User: What surface does this 65-residue minibinder cover on its target, a DUF4329 domain-containing protein from Stenotrophomonas?

Target: MNRFAIALAAFASLATATAAAGEVEKVAVPNVGTITYEHLFDAVSEANEGLDDFMARISPRLRAFSDETGFEACGVVARNDEGRFAVAIGTNHSHVACVNFASKVPQGFQPTMETIHSHGGEKTFAASATDIALLGKDAFGSRSRTSLRVTGQNLHMFSKTDYHGGAGYLATPNGAIYQNGPKSVREVAAR

Starting binder: MDEEYASINFSDFDDKMTPQEILLIFIIRLNRFVYQVRNNPSKREEALREFIRFLVDLLKDIKDD

Structure prediction before any mutation:
């Protein structure tokens, strides 16, 4: 490991308040605009690990990020020719949404149409720039710092809007859940 | 950019989708459809059926609100 990256990280400590999870970039969403994207981590399934088990296994990492920051995390499920699954997890610094990108999958893997995400933590928050860019200022009240709450068991359930986002997983404290529509939901427990 | 699609996930604010949420979801699902057609042309019918299903499901949720 290169330790003078830590000396550079002293500079990045000030930028770490702004760039805490590394490479923050602006990405275009067609017909929507430009939003923040920050890569958090890559994960690859173990040999013979099914997708459900893989998603449940990585879910605590998404939960930990979301519990700590209040931001959603998400990624596109990808796979390779060897039957392995992979995902690159990122965030848009939004408390209420996460936009997945097919181009943001680990090298050597091809995107599927399925995703995983986490809801934000049980925290009162000031709306972020991405929150406002995606949903408009009015969704967050009259002040730019208007708090929004996500509370209770609804935090760890698919929202109505999640059912319109395409099939995928939600990371929960107990593992993951999967939906392919509101009448096709199943739990996948962490091990 | 033509190789990009986005999908989006939300935390609930309440049981009703706002007009801005509806618009954003529609745009994202349209982008997904375009991506699928461009990247897997042999499955264009399947992609279109998926998009139509999304519209039907969205209509049901708007109508029930």
């Amino acid at each position: 490991m290169n330790r003078f990256a830590i000396a550079l990280a002293a500079f990045a400590s000030l930028a770490t308040a702004t760039a805490a999870a590394g490479e923050v970039e602006k990405v275009a969403v067609p017909n929507v605009g430009t939003i923040t994207y920050e890569h958090l981590f890559d994960a690859v399934s173990e040999a013979n690990e099914g997708l459900d088990d893989f998603m449940a296994r990585i879910s605590p990492r998404l939960r930990a990020f979301s519990d700590e920051t209040g931001f959603e995390a998400c990624g596109v499920v990808a796979r390779n020719d060897e039957g392995r699954f992979a995902v690159a997890i990122g965030t848009n610094h939004s408390h209420v949404a996460c936009v997945n990108f097919a181009s943001k999958v680990p090298q050597g893997f091809q995107p599927t149409m399925e995703t995983i995400h986490s809801h934000g933590g049980e925290k009162t928050f000031a709306a972020s720039a991405t929150d406002i860019a995606l949903l408009g200022k009015d969704a967050f009240g009259s002040r730019s710092r208007t708090s929004l709450r996500v509370t209770g068991q609804n935090l760890h359930m698919f929202s109505k809007t999640d059912y319109h986002g395409g099939a995928g997983y939600l990371a929960t404290p107990n593992g993951a859940i999967y939906q392919n529509g509101p009448k096709s939901v199943r739990e996948v427990a962490a091990r | 950019m033509d190789e990009e699609y986005a999908s989006i996930n939300f935390s609930d604010f309440d049981d009703k989708m706002t007009p801005q949420e509806i618009l954003l979801i529609f745009i994202i699902r349209l982008n997904r459809f375009v991506y699928q057609v461009r990247n897997n042309p042999s499955k264009r019918e399947e992609a279109l059926r998926e998009f139509i299903r999304f519209l039907v499901d969205l209509l049901k949720d708007i109508k029930d609100d």

Advisor: It covers an exposed strand of the target and the surrounding loops and helices. A binder strand pairs with target Cys98 and Asn100, while the binder's helices reach target Pro30, Met113, Leu135 and His164. All structures and effects here are computed rather than measured, with each effect resting on a model's rating of the interface.

User: The first step is Tyr5Lys + Leu24Phe. Binder Tyr5 lies against target Ala102 and Met113, and binder Leu24 against Val32 and Leu134.

Advisor: The pair is predicted to be severely damaging, leaving no reliable placement for the binder. Adding charge at one greasy contact and bulk at another may spoil the fit. The starting design remains the current lead.

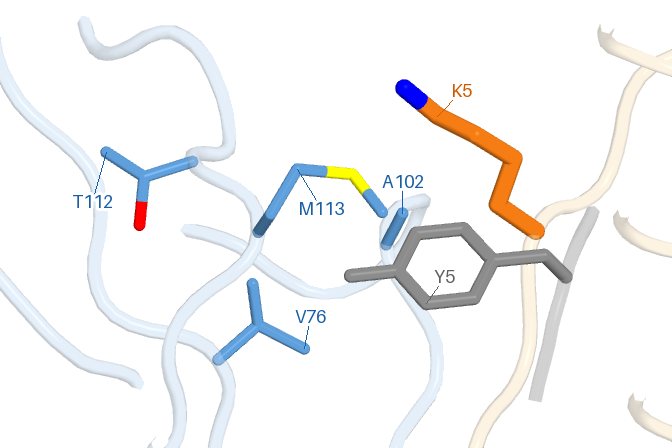
Tyr5Lys near target Ala102 and Met113, with the old side chain gray, the new one orange and target residues blue. Only one of the repeated predictions is pictured each time, with dashes for its possible hydrogen bonds; the description keeps to bonds found in a majority of the models.

User: What about Glu3Ile + Phe54Ile? Glu3, in the binder's opening loop, has no lasting contact; Phe54, in its second helix, rests on target His164.

Advisor: This is predicted to be strongly deleterious, with no dependable binding arrangement. Isoleucine may be a poor substitute for a flat ring against histidine.

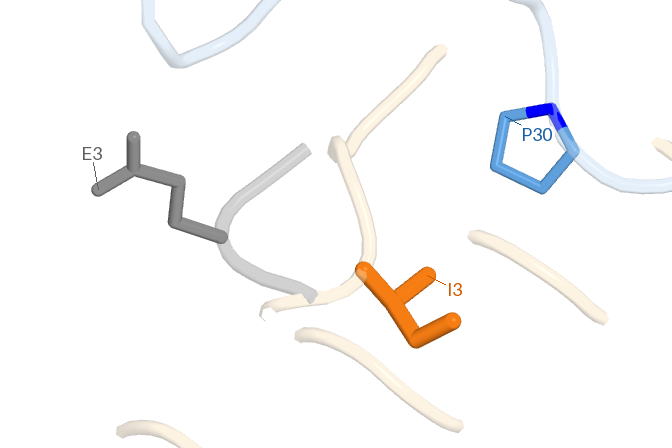
Glu3Ile near target Pro30, overlaid on the earlier pose.

User: And Arg29Phe + Phe54Met? Both binder positions meet target His164, with Arg29 hydrogen-bonding to its backbone from the first helix.

Advisor: The variant is predicted to bind more weakly. Phe29 leans on His164 but cannot donate that bond, and Met54 only grazes it. Either loss could matter.

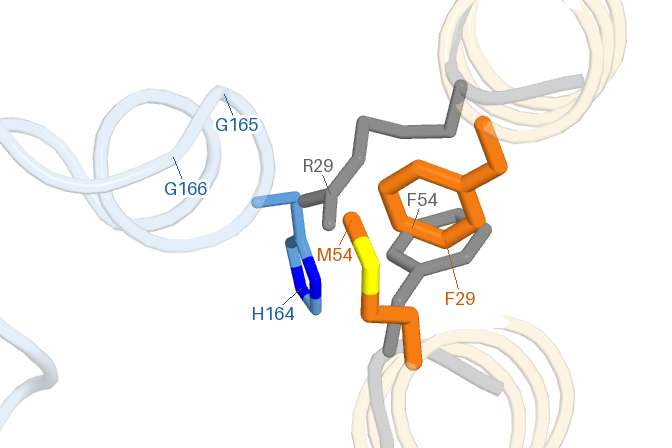
Arg29Phe + Phe54Met beside target His164, Gly165 and Gly166.

User: Next is Asp15Lys + Phe54Ile. The backbone of binder Asp15 bonds to target Lys160, and Phe54 covers His164.

Advisor: Much weaker binding is predicted, and the model cannot settle on a pose. Positive charge near Lys160 may be unwelcome, though Phe54Ile recurs and could account for the result.

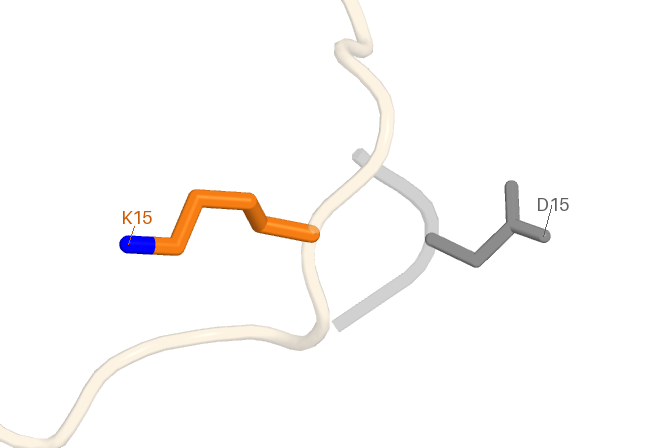
Asp15Lys overlaid on the earlier pose, with no target residue close enough to draw.

User: How does Tyr5Ile + Leu58Asn fare? Tyr5 touches target Ala102 and Met113; Leu58, in the second helix, touches His164.

Advisor: It is predicted to be highly damaging, with the binder's position uncertain. Both substitutes are smaller and probably cover less surface.

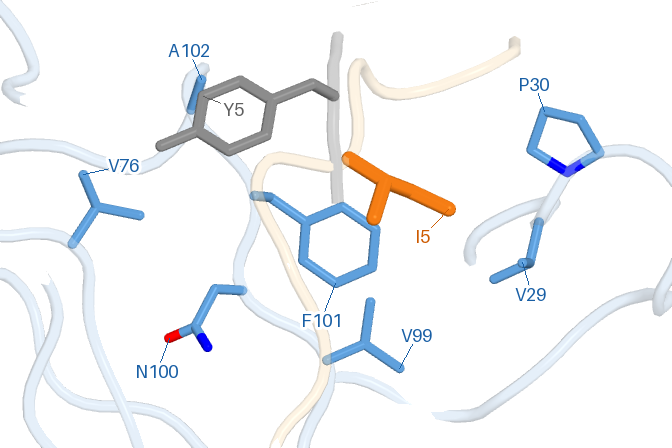
Tyr5Ile near target Val29, Pro30, Phe101 and Ala102.

User: Consider Arg32Glu + Leu58Lys. Binder Arg32 lies along target Met113 and bonds to its backbone, while Leu58 meets His164.

Advisor: The predicted effect is strongly deleterious, and no trustworthy pose emerges. Glutamate cannot donate arginine's hydrogen bond, and lysine brings charge to a nonpolar contact.

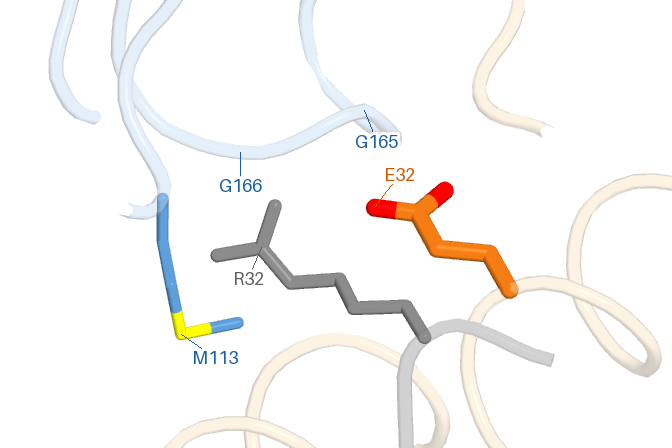
Arg32Glu beside target Met113, Gly165 and Gly166.

User: What of Asn9Ser + Arg29Trp? In the binder strand, Asn9 pairs with target Cys98, bonds to Asn100 and touches His117. Arg29 bonds to the His164 backbone.

Advisor: This combination is predicted to be deleterious. Trp29 preserves the bond, but Ser9 keeps only the His117 contact, which suggests looser strand pairing.

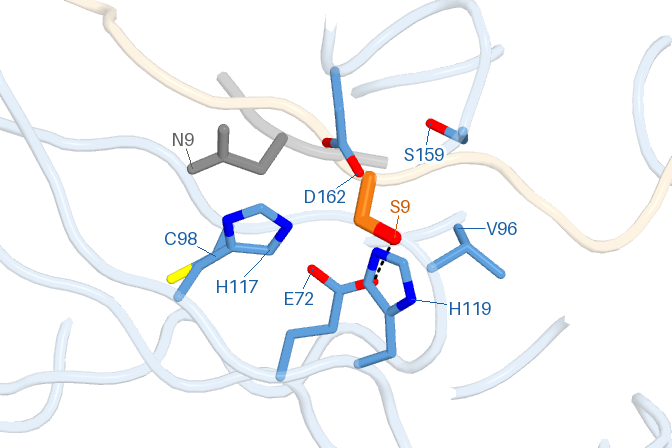
Asn9Ser near target Cys98, His117 and Asp162.

User: Then comes Ser7Thr + Arg32Ile. Ser7 hydrogen-bonds to target Asn100 from the strand, and Arg32 engages Met113.

Advisor: The design is predicted to bind more weakly. Thr7 retains serine's bonds, whereas Ile32 hardly reaches Met113, and binder Tyr35 and Gln36 lose it too. That points tentatively to the shorter side chain at 32.

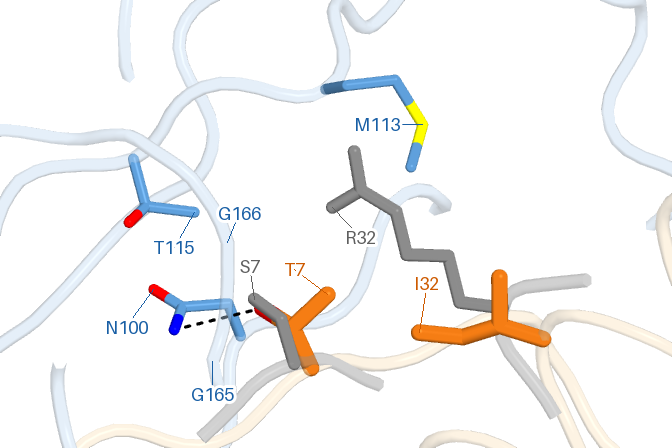
Ser7Thr + Arg32Ile with target Asn100, Met113 and Gly165.

User: How about Met1Trp + Met17Gln? These binder loop residues touch target Pro30, and Lys160, Thr161 and His164, respectively.

Advisor: Together they are predicted to be damaging. Trp1 adds Val29, but Gln17 exchanges broad packing for a hydrogen bond to Thr161, perhaps a poor trade. Binder Asn31 also leaves Pro30.

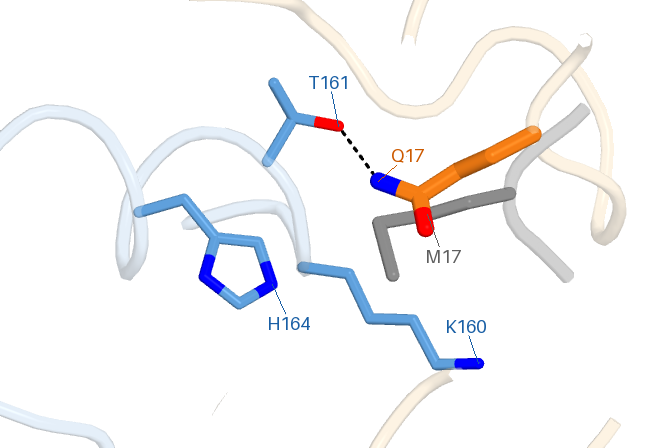
Met17Gln beside target Lys160, Thr161 and His164.

User: And Phe10His + Leu58Gln? Phe10, in the strand, nestles among target Ala97, Leu135 and Thr161; Leu58 contacts His164.

Advisor: Binding is predicted to be far weaker, without a well-defined pose. Both mutations put polar groups where hydrocarbon was packed, which may be costly.

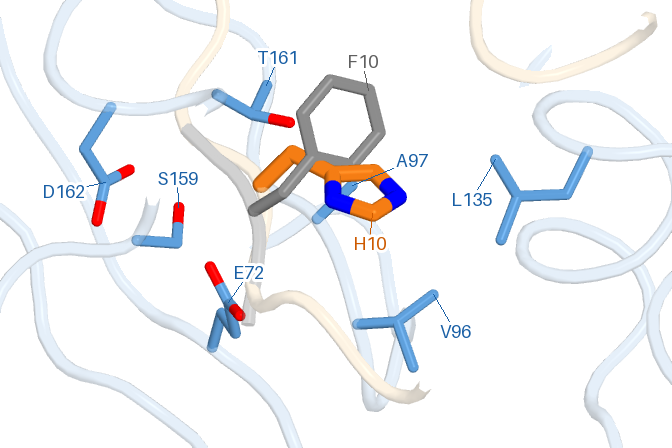
Phe10His among target Ala97, Leu135 and Thr161.

User: What happens with Tyr5Lys + Asn31Ile? Tyr5 meets target Ala102 and Met113, and binder Asn31 hydrogen-bonds to the target's Pro30 backbone and Asn31.

Advisor: It is predicted to be severely deleterious, with no convincing placement. Isoleucine cannot make those side-chain bonds, although losing the Tyr5 ring is again a plausible cause.

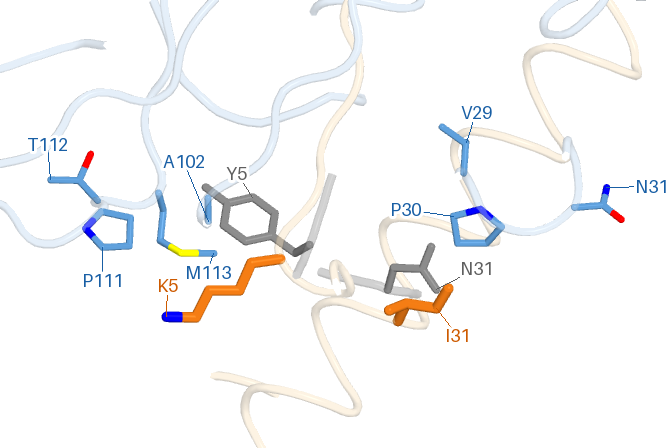
Tyr5Lys + Asn31Ile near target Pro30, Asn31, Ala102 and Met113.

User: Now take Phe10Tyr + Glu21Gln. Phe10 sits against target Ala97, Leu135 and Thr161, while Glu21, in the first helix, only brushes the latter two.

Advisor: This pair is predicted to be strongly beneficial and becomes the current lead. Tyr10 keeps the ring's packing, adds Leu134 and hydrogen-bonds to its backbone. Gln21 settles onto Leu135, and binder Thr18 and Gln20 gain bonds to the target backbone nearby. A hydroxyl with a partner and less charge beside a leucine could both help; their shares cannot be separated.

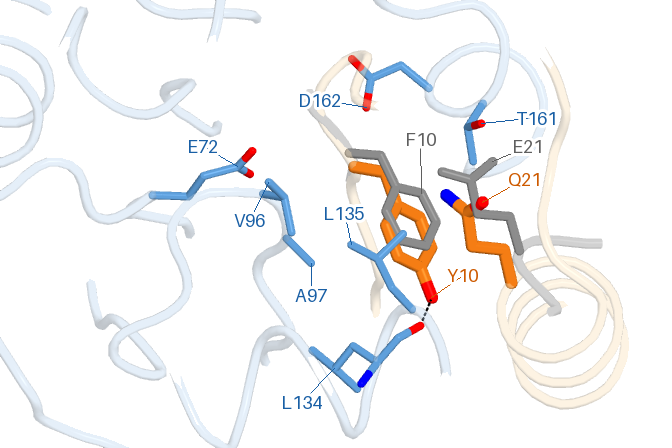
Phe10Tyr + Glu21Gln with target Ala97, Leu134, Leu135 and Thr161.

User: On that lead, what does Arg29Phe + Gln36Glu do? Arg29 bonds to the target's His164 backbone, and Gln36, also in the first helix, rests on Met113.

Advisor: It is predicted to bind much more weakly. Both new residues scarcely touch those partners. Removing a hydrogen-bond donor and placing charge beside methionine may loosen this helix, so the lead stands.

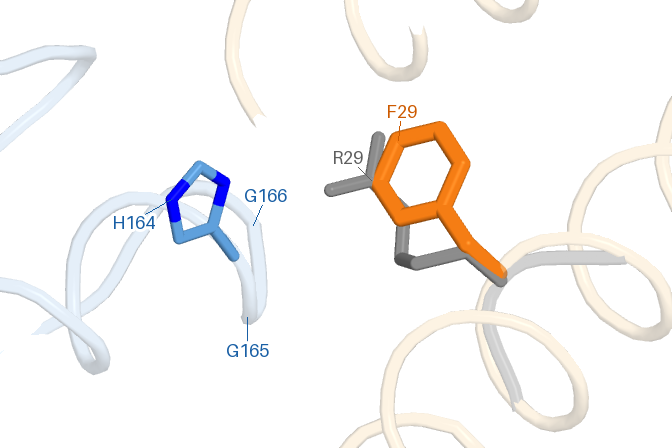
Arg29Phe near target His164, Gly165 and Gly166.

User: What about Asn9Gln + Val56Lys? Asn9 now pairs with target Cys98, touches His117 and bonds to Asp162. Val56, in the second helix, has no regular target contact.

Advisor: The change is predicted to be advantageous, and both mutations join the current lead. Gln9 keeps Cys98 and His117 but drops Asp162, and Lys56 stays clear of the target. The opening loop shifts, bringing binder Glu3 onto target Val27 and Phe101. These contacts do not clearly explain the gain.

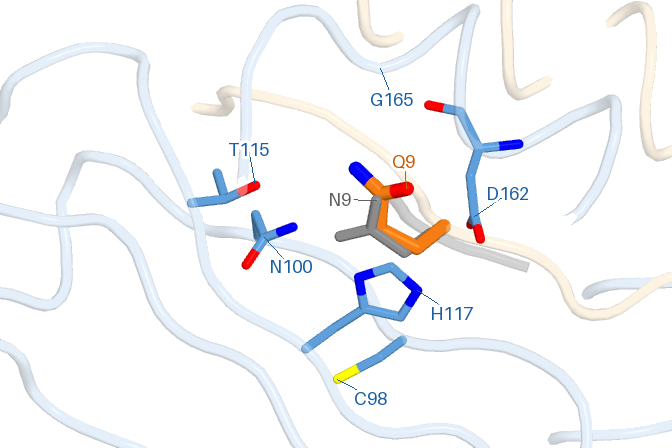
Asn9Gln near target Cys98, His117 and Asp162.

User: Next is Ser11Thr + Arg32Met. Just past the strand, Ser11 bonds to target Glu72 and Val96 and touches Val150. Arg32 lies on Met113 and now bonds to the Gly165 backbone.

Advisor: This is predicted to be very damaging. Thr11 preserves serine's contacts, and Met32 still touches Met113 but loses the bond. Packing alone may be insufficient at 32, though threonine's extra bulk could contribute.

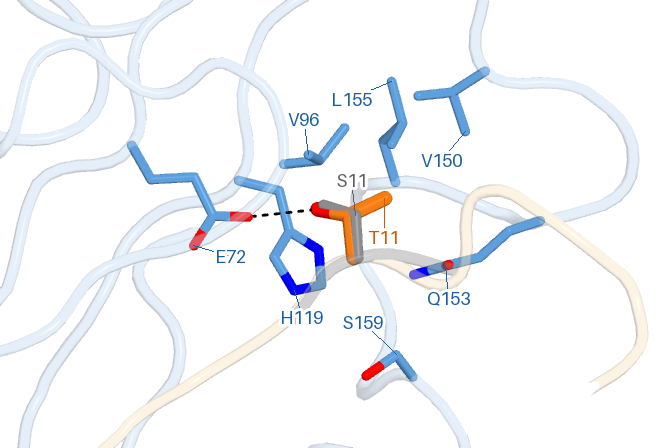
Ser11Thr beside target Glu72, Val96 and Val150.

User: And Gln9Arg + Ile25Leu? Gln9 meets target Cys98 and His117; Ile25, in the first helix, meets Thr161 and His164.

Advisor: Weaker binding is predicted. Arg9 adds bonds to Thr115 and the backbone from Gly165 to Ala167, while Leu25 loses Thr161. The new bonds may not repay that loss or the cost of burying a charge.

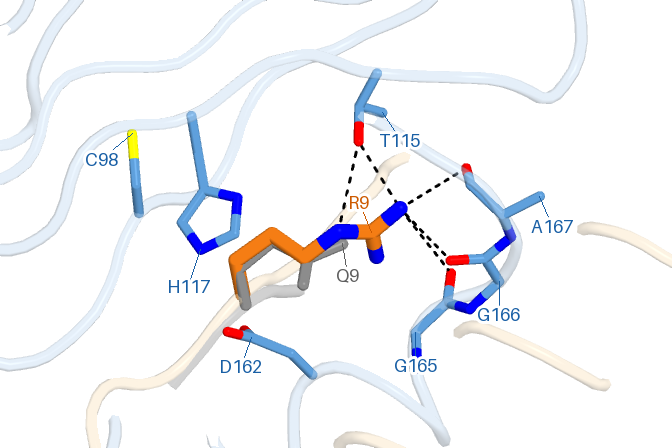
Gln9Arg with target Thr115, His117, Gly165, Gly166 and Ala167.

User: How does Asp14Ser + Gln36Ser turn out? Asp14, in a binder loop, skims target Ala139 and Thr151, and Gln36 lies on Met113.

Advisor: The pair is predicted to be strongly deleterious. Ser14 has no persistent contact, and Ser36 is probably too short to cover Met113, which it only grazes.

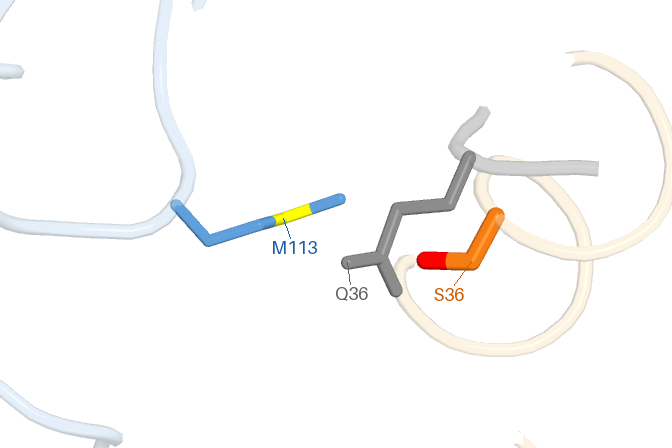
Gln36Ser beside target Met113.

User: Which design comes out best overall?

Advisor: The one carrying Asn9Gln + Phe10Tyr + Glu21Gln + Val56Lys. It is predicted to bind much more tightly than the start, with a confidently modelled interface.

Final binder: MDEEYASIQYSDFDDKMTPQQILLIFIIRLNRFVYQVRNNPSKREEALREFIRFLKDLLKDIKDD

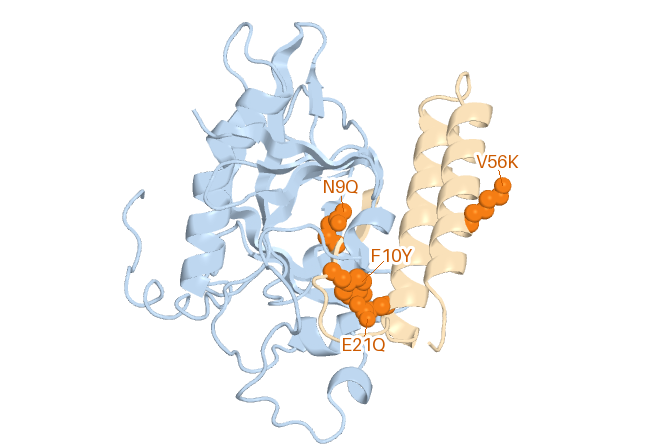
The final complex, with the target pale blue, the binder pale orange and side chains that differ from the start as orange spheres.

User: What does this target want from a binder?

Advisor: Every step pairs two mutations, so individual preferences are inferences. The predictions favor a binder strand matched to target Cys98 and Asn100, with glutamine at 9 and serine at 11. Around target Leu134 and Leu135, they favor tyrosine at binder position 10, which both packs and hydrogen-bonds, and neutral glutamine at 21.

Near target His164, they favor keeping binder Arg29 as a donor, with Met17, Ile25, Phe54 and Leu58 supplying nonpolar cover. Beside target Met113, they favor the reach of binder Arg32 and Gln36, and near Phe101 and Ala102, the ring of Tyr5.

The changes to avoid, by these predictions, are removing the rings at 5 and 54, making 58 polar, replacing the arginines at 29 and 32, and shortening or charging 36.